User: What is the target?

Advisor: Serine acetyltransferase from Bacillaceae, an enzyme of cysteine biosynthesis; this sequence may be just one domain.

User: Here is the target: MMRKIRDIVLFTPHRAIFLYRLSNKIYNKGWTKTAYILKSINITLNGCEISPAAKIGKNLTICHTPGIVIGDGVVIGDNAKLFQNITLGTKDGSSPEYPIVGNNVTLFCGCVIVGNVTIGDNSVIGANSVVLNSVPTNSIAVGIPATCKAKVLVS

And the starting 90-residue minibinder: SKKEELARKLKEQIFDLLEFSKGQDGEQEIEFFLKPILEELNKGNHKAALSDALNLMLIVEPYKNRSERQKQIYKKIEEMAETAKEIVKQ

A model of the two together, with the target as the first chain:
Amino acid sequence: MMRKIRDIVLFTPHRAIFLYRLSNKIYNKGWTKTAYILKSINITLNGCEISPAAKIGKNLTICHTPGIVIGDGVVIGDNAKLFQNITLGTKDGSSPEYPIVGNNVTLFCGCVIVGNVTIGDNSVIGANSVVLNSVPTNSIAVGIPATCKAKVLVS
Amino acid sequence: SKKEELARKLKEQIFDLLEFSKGQDGEQEIEFFLKPILEELNKGNHKAALSDALNLMLIVEPYKNRSERQKQIYKKIEEMAETAKEIVKQ
Repeated sequence: MMRKIRDIVLFTPHRAIFLYRLSNKIYNKGWTKTAYILKSINITLNGCEISPAAKIGKNLTICHTPGIVIGDGVVIGDNAKLFQNITLGTKDGSSPEYPIVGNNVTLFCGCVIVGNVTIGDNSVIGANSVVLNSVPTNSIAVGIPATCKAKVLVS
Repeated sequence: SKKEELARKLKEQIFDLLEFSKGQDGEQEIEFFLKPILEELNKGNHKAALSDALNLMLIVEPYKNRSERQKQIYKKIEEMAETAKEIVKQ
């Protein structure tokens, strides 16, 4: 317990995740204004904008917090790994269409994933890639616009 | 043994690549992939190490021709993957 509390206070990614989890819990209880105050605190302290309404699964890893933007309708599965400066949101800010990210996905820094797209399980999005179309499972997507290749598995 | 010699060479290539890629495009991807490659190598999971090396080539491919430094980084990754292939052949 004391080690976990120390890590939350001193280690920026753990602090950001804790604030998001608390904000999401409060949001789900119907205290939306309080939840959004916690989002604002997370922005101020950690440089990340994670909506209390976003649904993010277990074992989230944030490698670096600055510049992360995760919108209201975003869904992220279990065991995701996120780097800095990623955008998960709508195409024009007013659309209700948000990305759905699967399990075990890695999002490298600066990638932009917007609109009604799905990122399949176990996939990796390369740094600074712009994802305009859904990415299959077990794939690597890179580029502007991103193109996909299946992950290599040597058997 | 030959396999142990190649494993030592691969570890040296990993360290060299970490230093050579500092501050360059693809640094985060390289660091992210090299740790699992080293772990898999240490466990004797040579096919998994090779798979990760080949996938690293895919993820950094957009950078490979952006500069002479980036061409050299990509060449070092290719050499690392070739060493991993030789280990698997042993």

Where is the site?

Advisor: Binder helix 2 lies on target loops bearing F83 and F108. Helix 3 runs across target strand residues I140 and V142 to the tail, K151 to S155. All structures and outcomes here come from computational prediction, not from an assay.

User: Edits are to the binder, and the parent is the best design so far. How does F15->D + I59->L + Y74->W alter the interaction? Only I59 touches the target, at F108, V124, G126, I140 and V142.

Advisor: The predicted interaction is about unaltered, so the parent stays. L59 keeps target F108, V124 and I140, suggesting that either aliphatic side chain suits this hydrophobic patch.

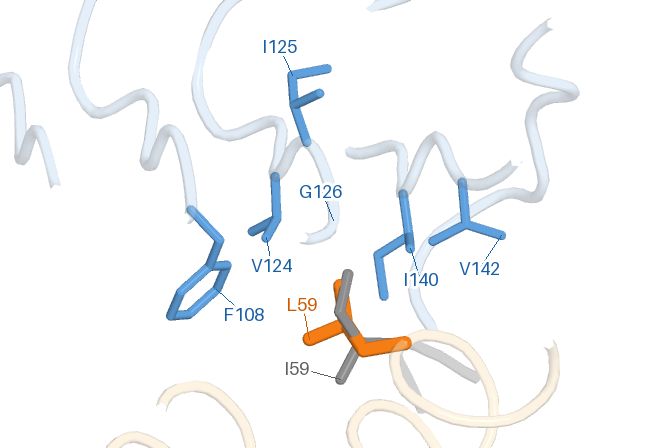
I59->L near target F108, V124 and I140, with the old side chain gray, the new orange and target residues blue. Only one of the repeated predictions is pictured each time, with dashes for its possible hydrogen bonds; the text follows the consensus of the predictions, so the two can differ.

User: Is H46->F + P62->R better, worse or the same? H46 has no steady contact; P62 rests on target V142.

Advisor: Predicted worse. R62 only grazes target A127 and G143, and binder I59 loses G126 and V142, so hydrophobic packing probably suffers.

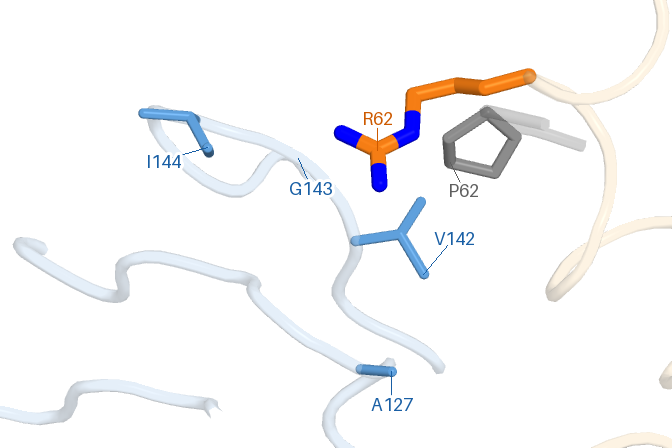
P62->R near target A127, V142 and G143.

User: Is L18->M + P62->R beneficial? L18 is off the interface, and P62 again leaves target V142.

Advisor: No, it is predicted to be detrimental. Binder L58 gains target K149, but I59 loses the same partners. The shared arginine is the likely cause in this parent.

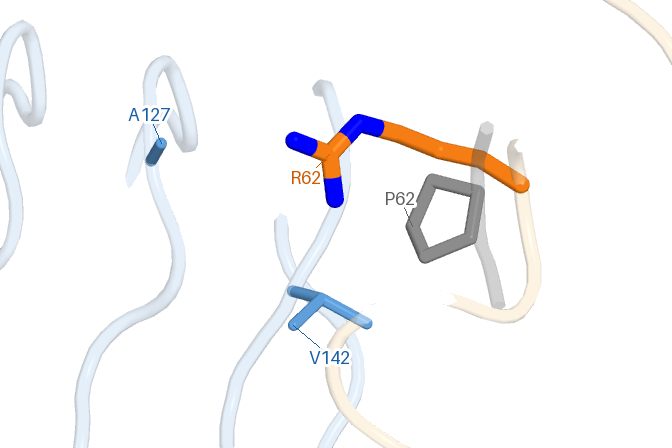
P62->R near target A127 and V142.

User: Does Q28->M + E29->P sacrifice binding strength? Q28 contacts target F83 and C109 and hydrogen-bonds to Q84; E29 contacts F108 and bonds to A127's backbone.

Advisor: Yes, predicted strength falls sharply. M28 shifts to target G126 and A127, and P29 meets F83 and F108. Both hydrogen bonds vanish, though binder Y63 gains one to A127. Proline may also distort the helix.

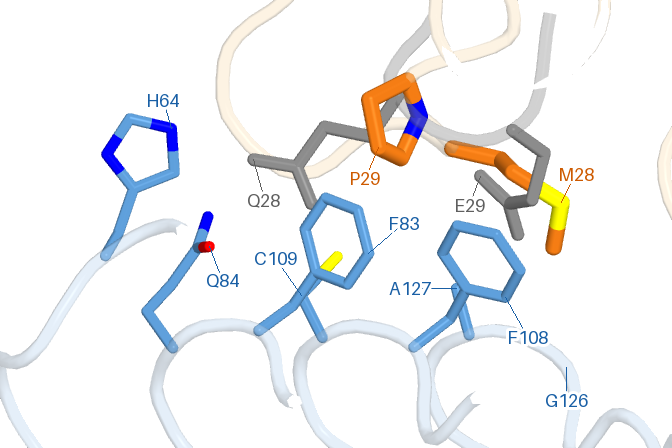
Q28->M + E29->P near target F83, Q84, F108 and A127.

User: Would Q28->T + F32->S + S51->W help or hurt? Besides Q28's contacts, F32 covers target K81, F83, T106 and F108, and S51 bonds to V154's backbone.

Advisor: Hurt badly, the prediction says, with no reliable placement of the binder. Shrinking two interface side chains while enlarging a third plausibly spoils the fit.

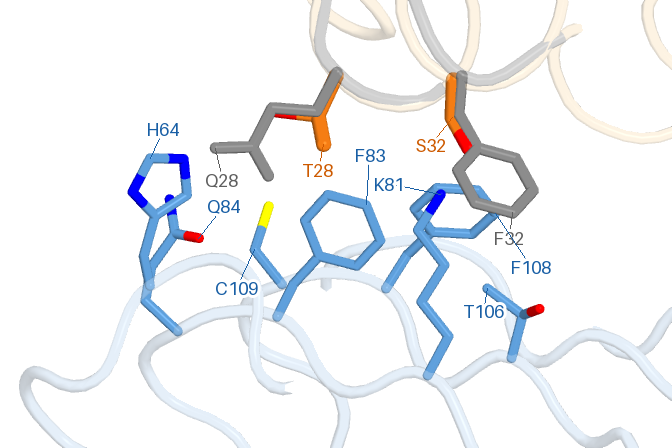
Q28->T + F32->S near target F83, Q84 and F108.

User: What does K47->Y + L58->H + Y63->A do to the interaction? K47 holds target V154 and S155, L58 lies against I140, and Y63 brushes A127 and N128.

Advisor: The predicted interaction is greatly diminished. The binder's position is again uncertain, so contacts cannot explain it, though polar histidine may suit target I140 poorly.

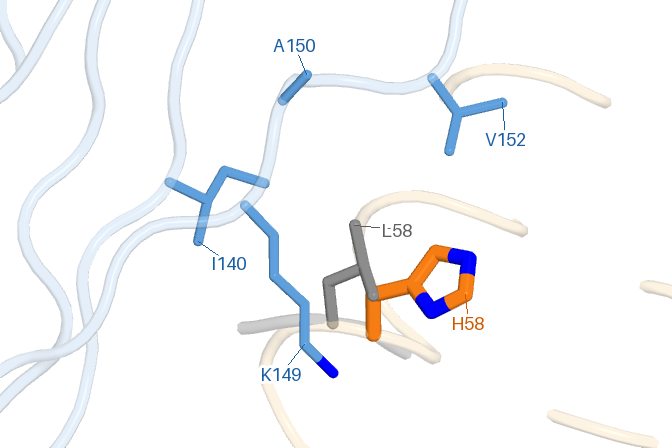
L58->H, laid onto the parent's pose, near target I140 and V152.

User: How does F33->L + K47->E + L54->G compare? The old residues touch target F108, V154 and S155, and V152, respectively.

Advisor: Far worse, as modelled. L33 loses contact, while E47 and G54 hardly reach the tail. Binder L50 releases target V154, and S51's hydrogen bond slips to V152. The grip on the tail appears to loosen, and glycine may weaken the helix.

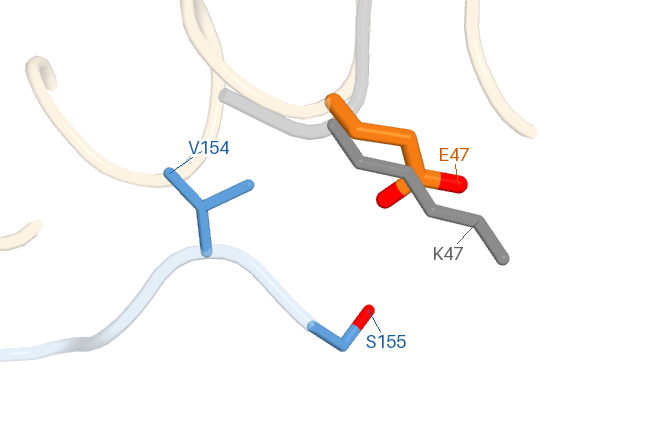
K47->E near target V154 and S155.

User: Is F32->Y + S51->V + L58->K + Y63->L an improvement? These positions meet the target's aromatic patch, V154, I140 and A127, respectively.

Advisor: No, it is expected to be detrimental. Y32 hydrogen-bonds to target T106 but loses F83, K58 bonds to A150's backbone, and L63 makes no steady contact. V51 packs along the tail without serine's hydrogen bond, and binder K47 lets go. The new bonds apparently fail to compensate.

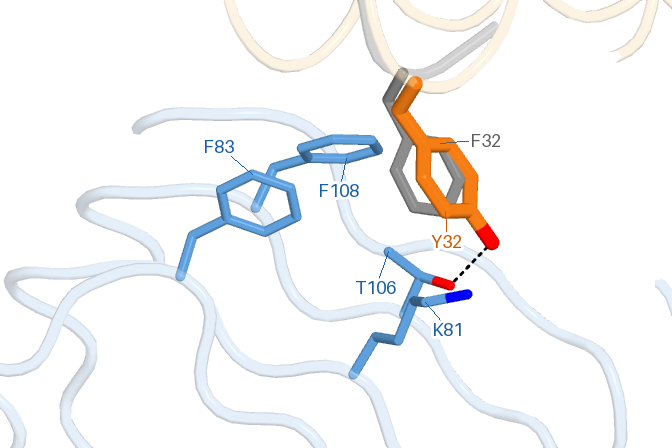
F32->Y near target K81, F83, T106 and F108.

User: Does D25->E + Q28->F + K35->N + H46->F cost strength? Only Q28 has steady partners: target F83, Q84 and C109.

Advisor: Yes, predicted strength drops. F28 merely skims target F108. Its ring cannot replace the amide's hydrogen bond to Q84, a likely reason.

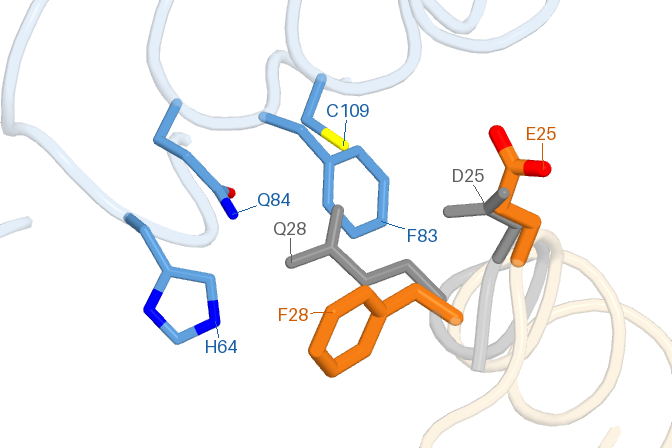
Q28->F + D25->E near target H64, F83, Q84 and C109.

User: Would F32->T + K43->R help or hurt? F32 spans target K81, F83, T106 and F108; K43 is off the interface.

Advisor: It is predicted to help, and this mutant becomes the parent. T32 keeps only target F108, R43 makes no steady contact, and binder E29 loses its bond to A127. The contacts do not explain the gain.

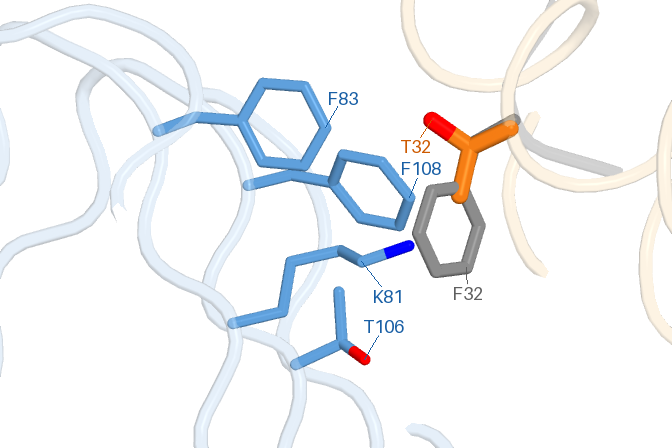
F32->T near target K81, F83, T106 and F108.

User: How does N42->E + G44->K + I59->L + P62->R alter things? The first two lack steady contacts; I59 sits on the target's hydrophobic patch and P62 on V142.

Advisor: The predicted interaction is enhanced, and all four edits carry forward. L59 contacts target F108, V124 and I140, while R62 grazes A127. Binder E29 regains its bond to A127, and binder E61 forms a salt bridge with target K149. These polar links may explain the gain; arginine's effect seems to depend on the accompanying edits.

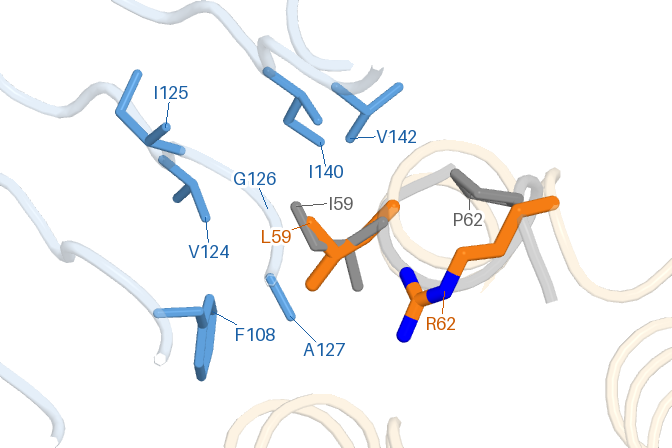
I59->L + P62->R near target F108, V124, A127, I140 and V142.

User: Is E12->K + T32->F + N45->D better, worse or the same? Only T32 touches the target, at F108.

Advisor: Worse, by prediction. F32 adds target K81 and T106, though not F83, and the other two stay off the interface. Contacts give no clear cause.

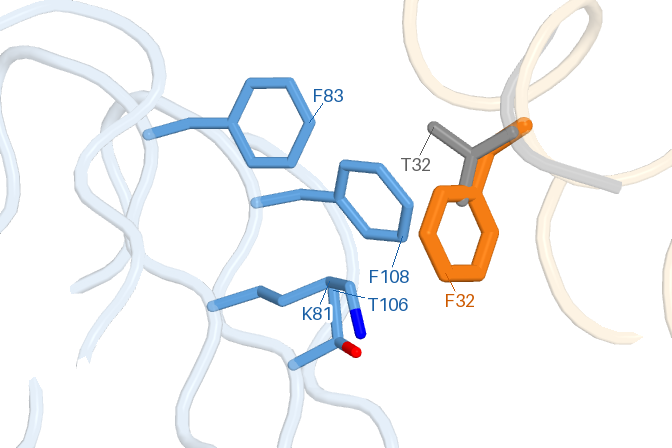
T32->F near target K81, F83, T106 and F108.

User: Does L50->V + L59->S benefit engagement? L50 contacts target V154; L59 contacts F108, V124 and I140.

Advisor: No, the computed effect is detrimental. V50 retains target V154, but S59 scarcely reaches its neighbors. Small, polar serine probably leaves the hydrophobic patch underfilled.

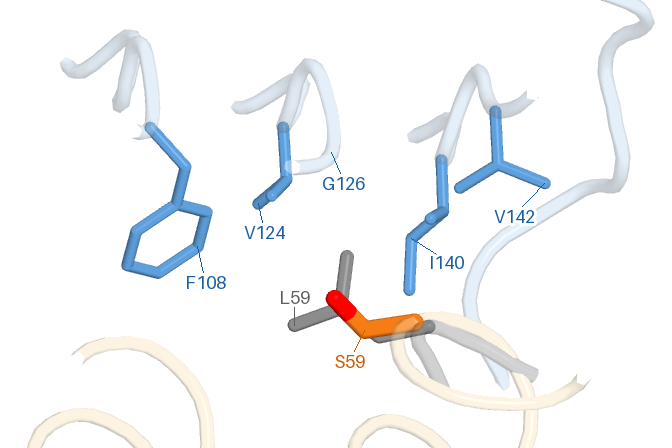
L59->S near target F108, V124 and I140.

User: Does F15->D + T32->F + A81->V sacrifice strength? Again only T32 has a partner, target F108.

Advisor: Yes, predicted strength declines. F32 reaches target K81, T106 and F108, but binder F33 loses F108 and L59 loses V124. The edits outside the interface may shift the helices.

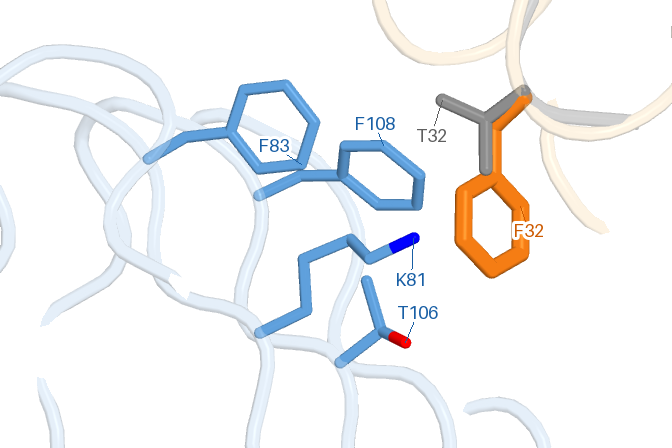
T32->F beside target K81, F83, T106 and F108.

User: Would L18->M + T32->F + P36->E help or hurt? T32 touches target F108; the others have no steady contact.

Advisor: Help, the prediction says, making this the parent. F32 now covers target F83 as well as K81, T106 and F108. Binder R62 bonds to A127's backbone and meets V142; Q28 gains C109 while losing a bond to H64. Replacing proline may let helix 2 seat the ring better, since T32->F accompanies losses in two other mutants, but no edit is isolated.

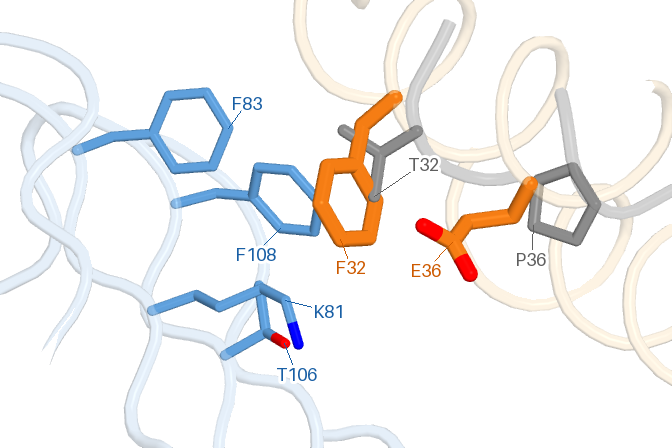
T32->F + P36->E near target K81, F83, T106 and F108.

User: How does Q28->S + E29->Q + N55->G change the interaction? Q28 holds target F83, Q84 and C109; E29 holds F108 and A127; N55 contacts I140, K151 and V152, bonding to V152's backbone.

Advisor: The predicted interaction is greatly diminished. Q29 keeps glutamate's contacts, but S28 and G55 nearly lose touch with the target, and binder L59 and R62 loosen too. The two shortened side chains are the likelier cause.

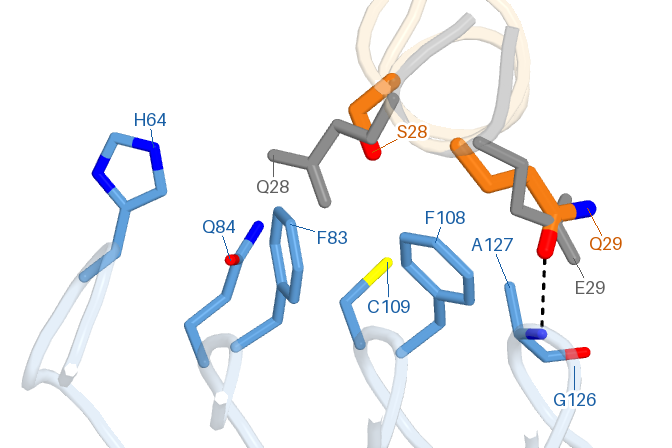
E29->Q + Q28->S near target F83, Q84, F108 and A127.

User: Which design is best overall?

Advisor: The current parent, predicted to bind far better than the start, with a confidently modelled interface. It carries L18->M + P36->E + N42->E + K43->R + G44->K + I59->L + P62->R, with F32 restored.

Its sequence is: SKKEELARKLKEQIFDLMEFSKGQDGEQEIEFFLKEILEELERKNHKAALSDALNLMLLVERYKNRSERQKQIYKKIEEMAETAKEIVKQ

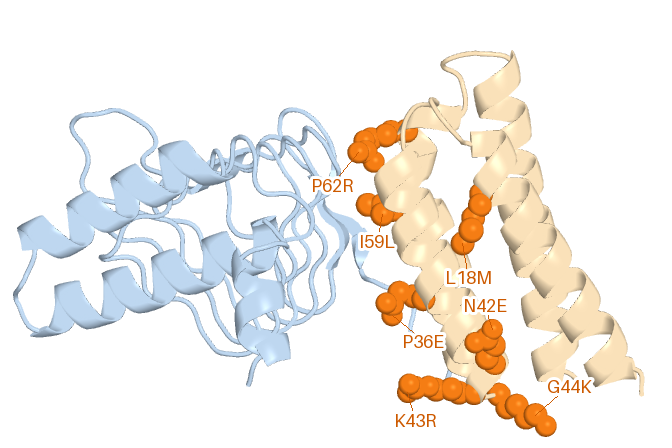
The final complex, with the target pale blue, the binder pale orange and side chains that differ from the start as orange spheres.

User: What does this target want from a binder?

Advisor: The predictions favor hydrophobic packing bordered by hydrogen bonds. On binder helix 2, Q28 bonds to target Q84, E29 bonds to A127, and F32 and F33 meet F108, though threonine can serve at 32.

On helix 3, they favor leucines at 50, 54 and 58 against target V154, V152 and I140, and leucine or isoleucine at 59. Polar K47, S51 and N55 bond to the tail's backbone, E61 pairs with target K149, and R62 fits only in some backgrounds.

They disfavor replacing Q28, putting serine at 59, placing glycine or proline at helical contact positions, and loosening the hold on the tail. Each lesson is an inference, since every mutant combines edits.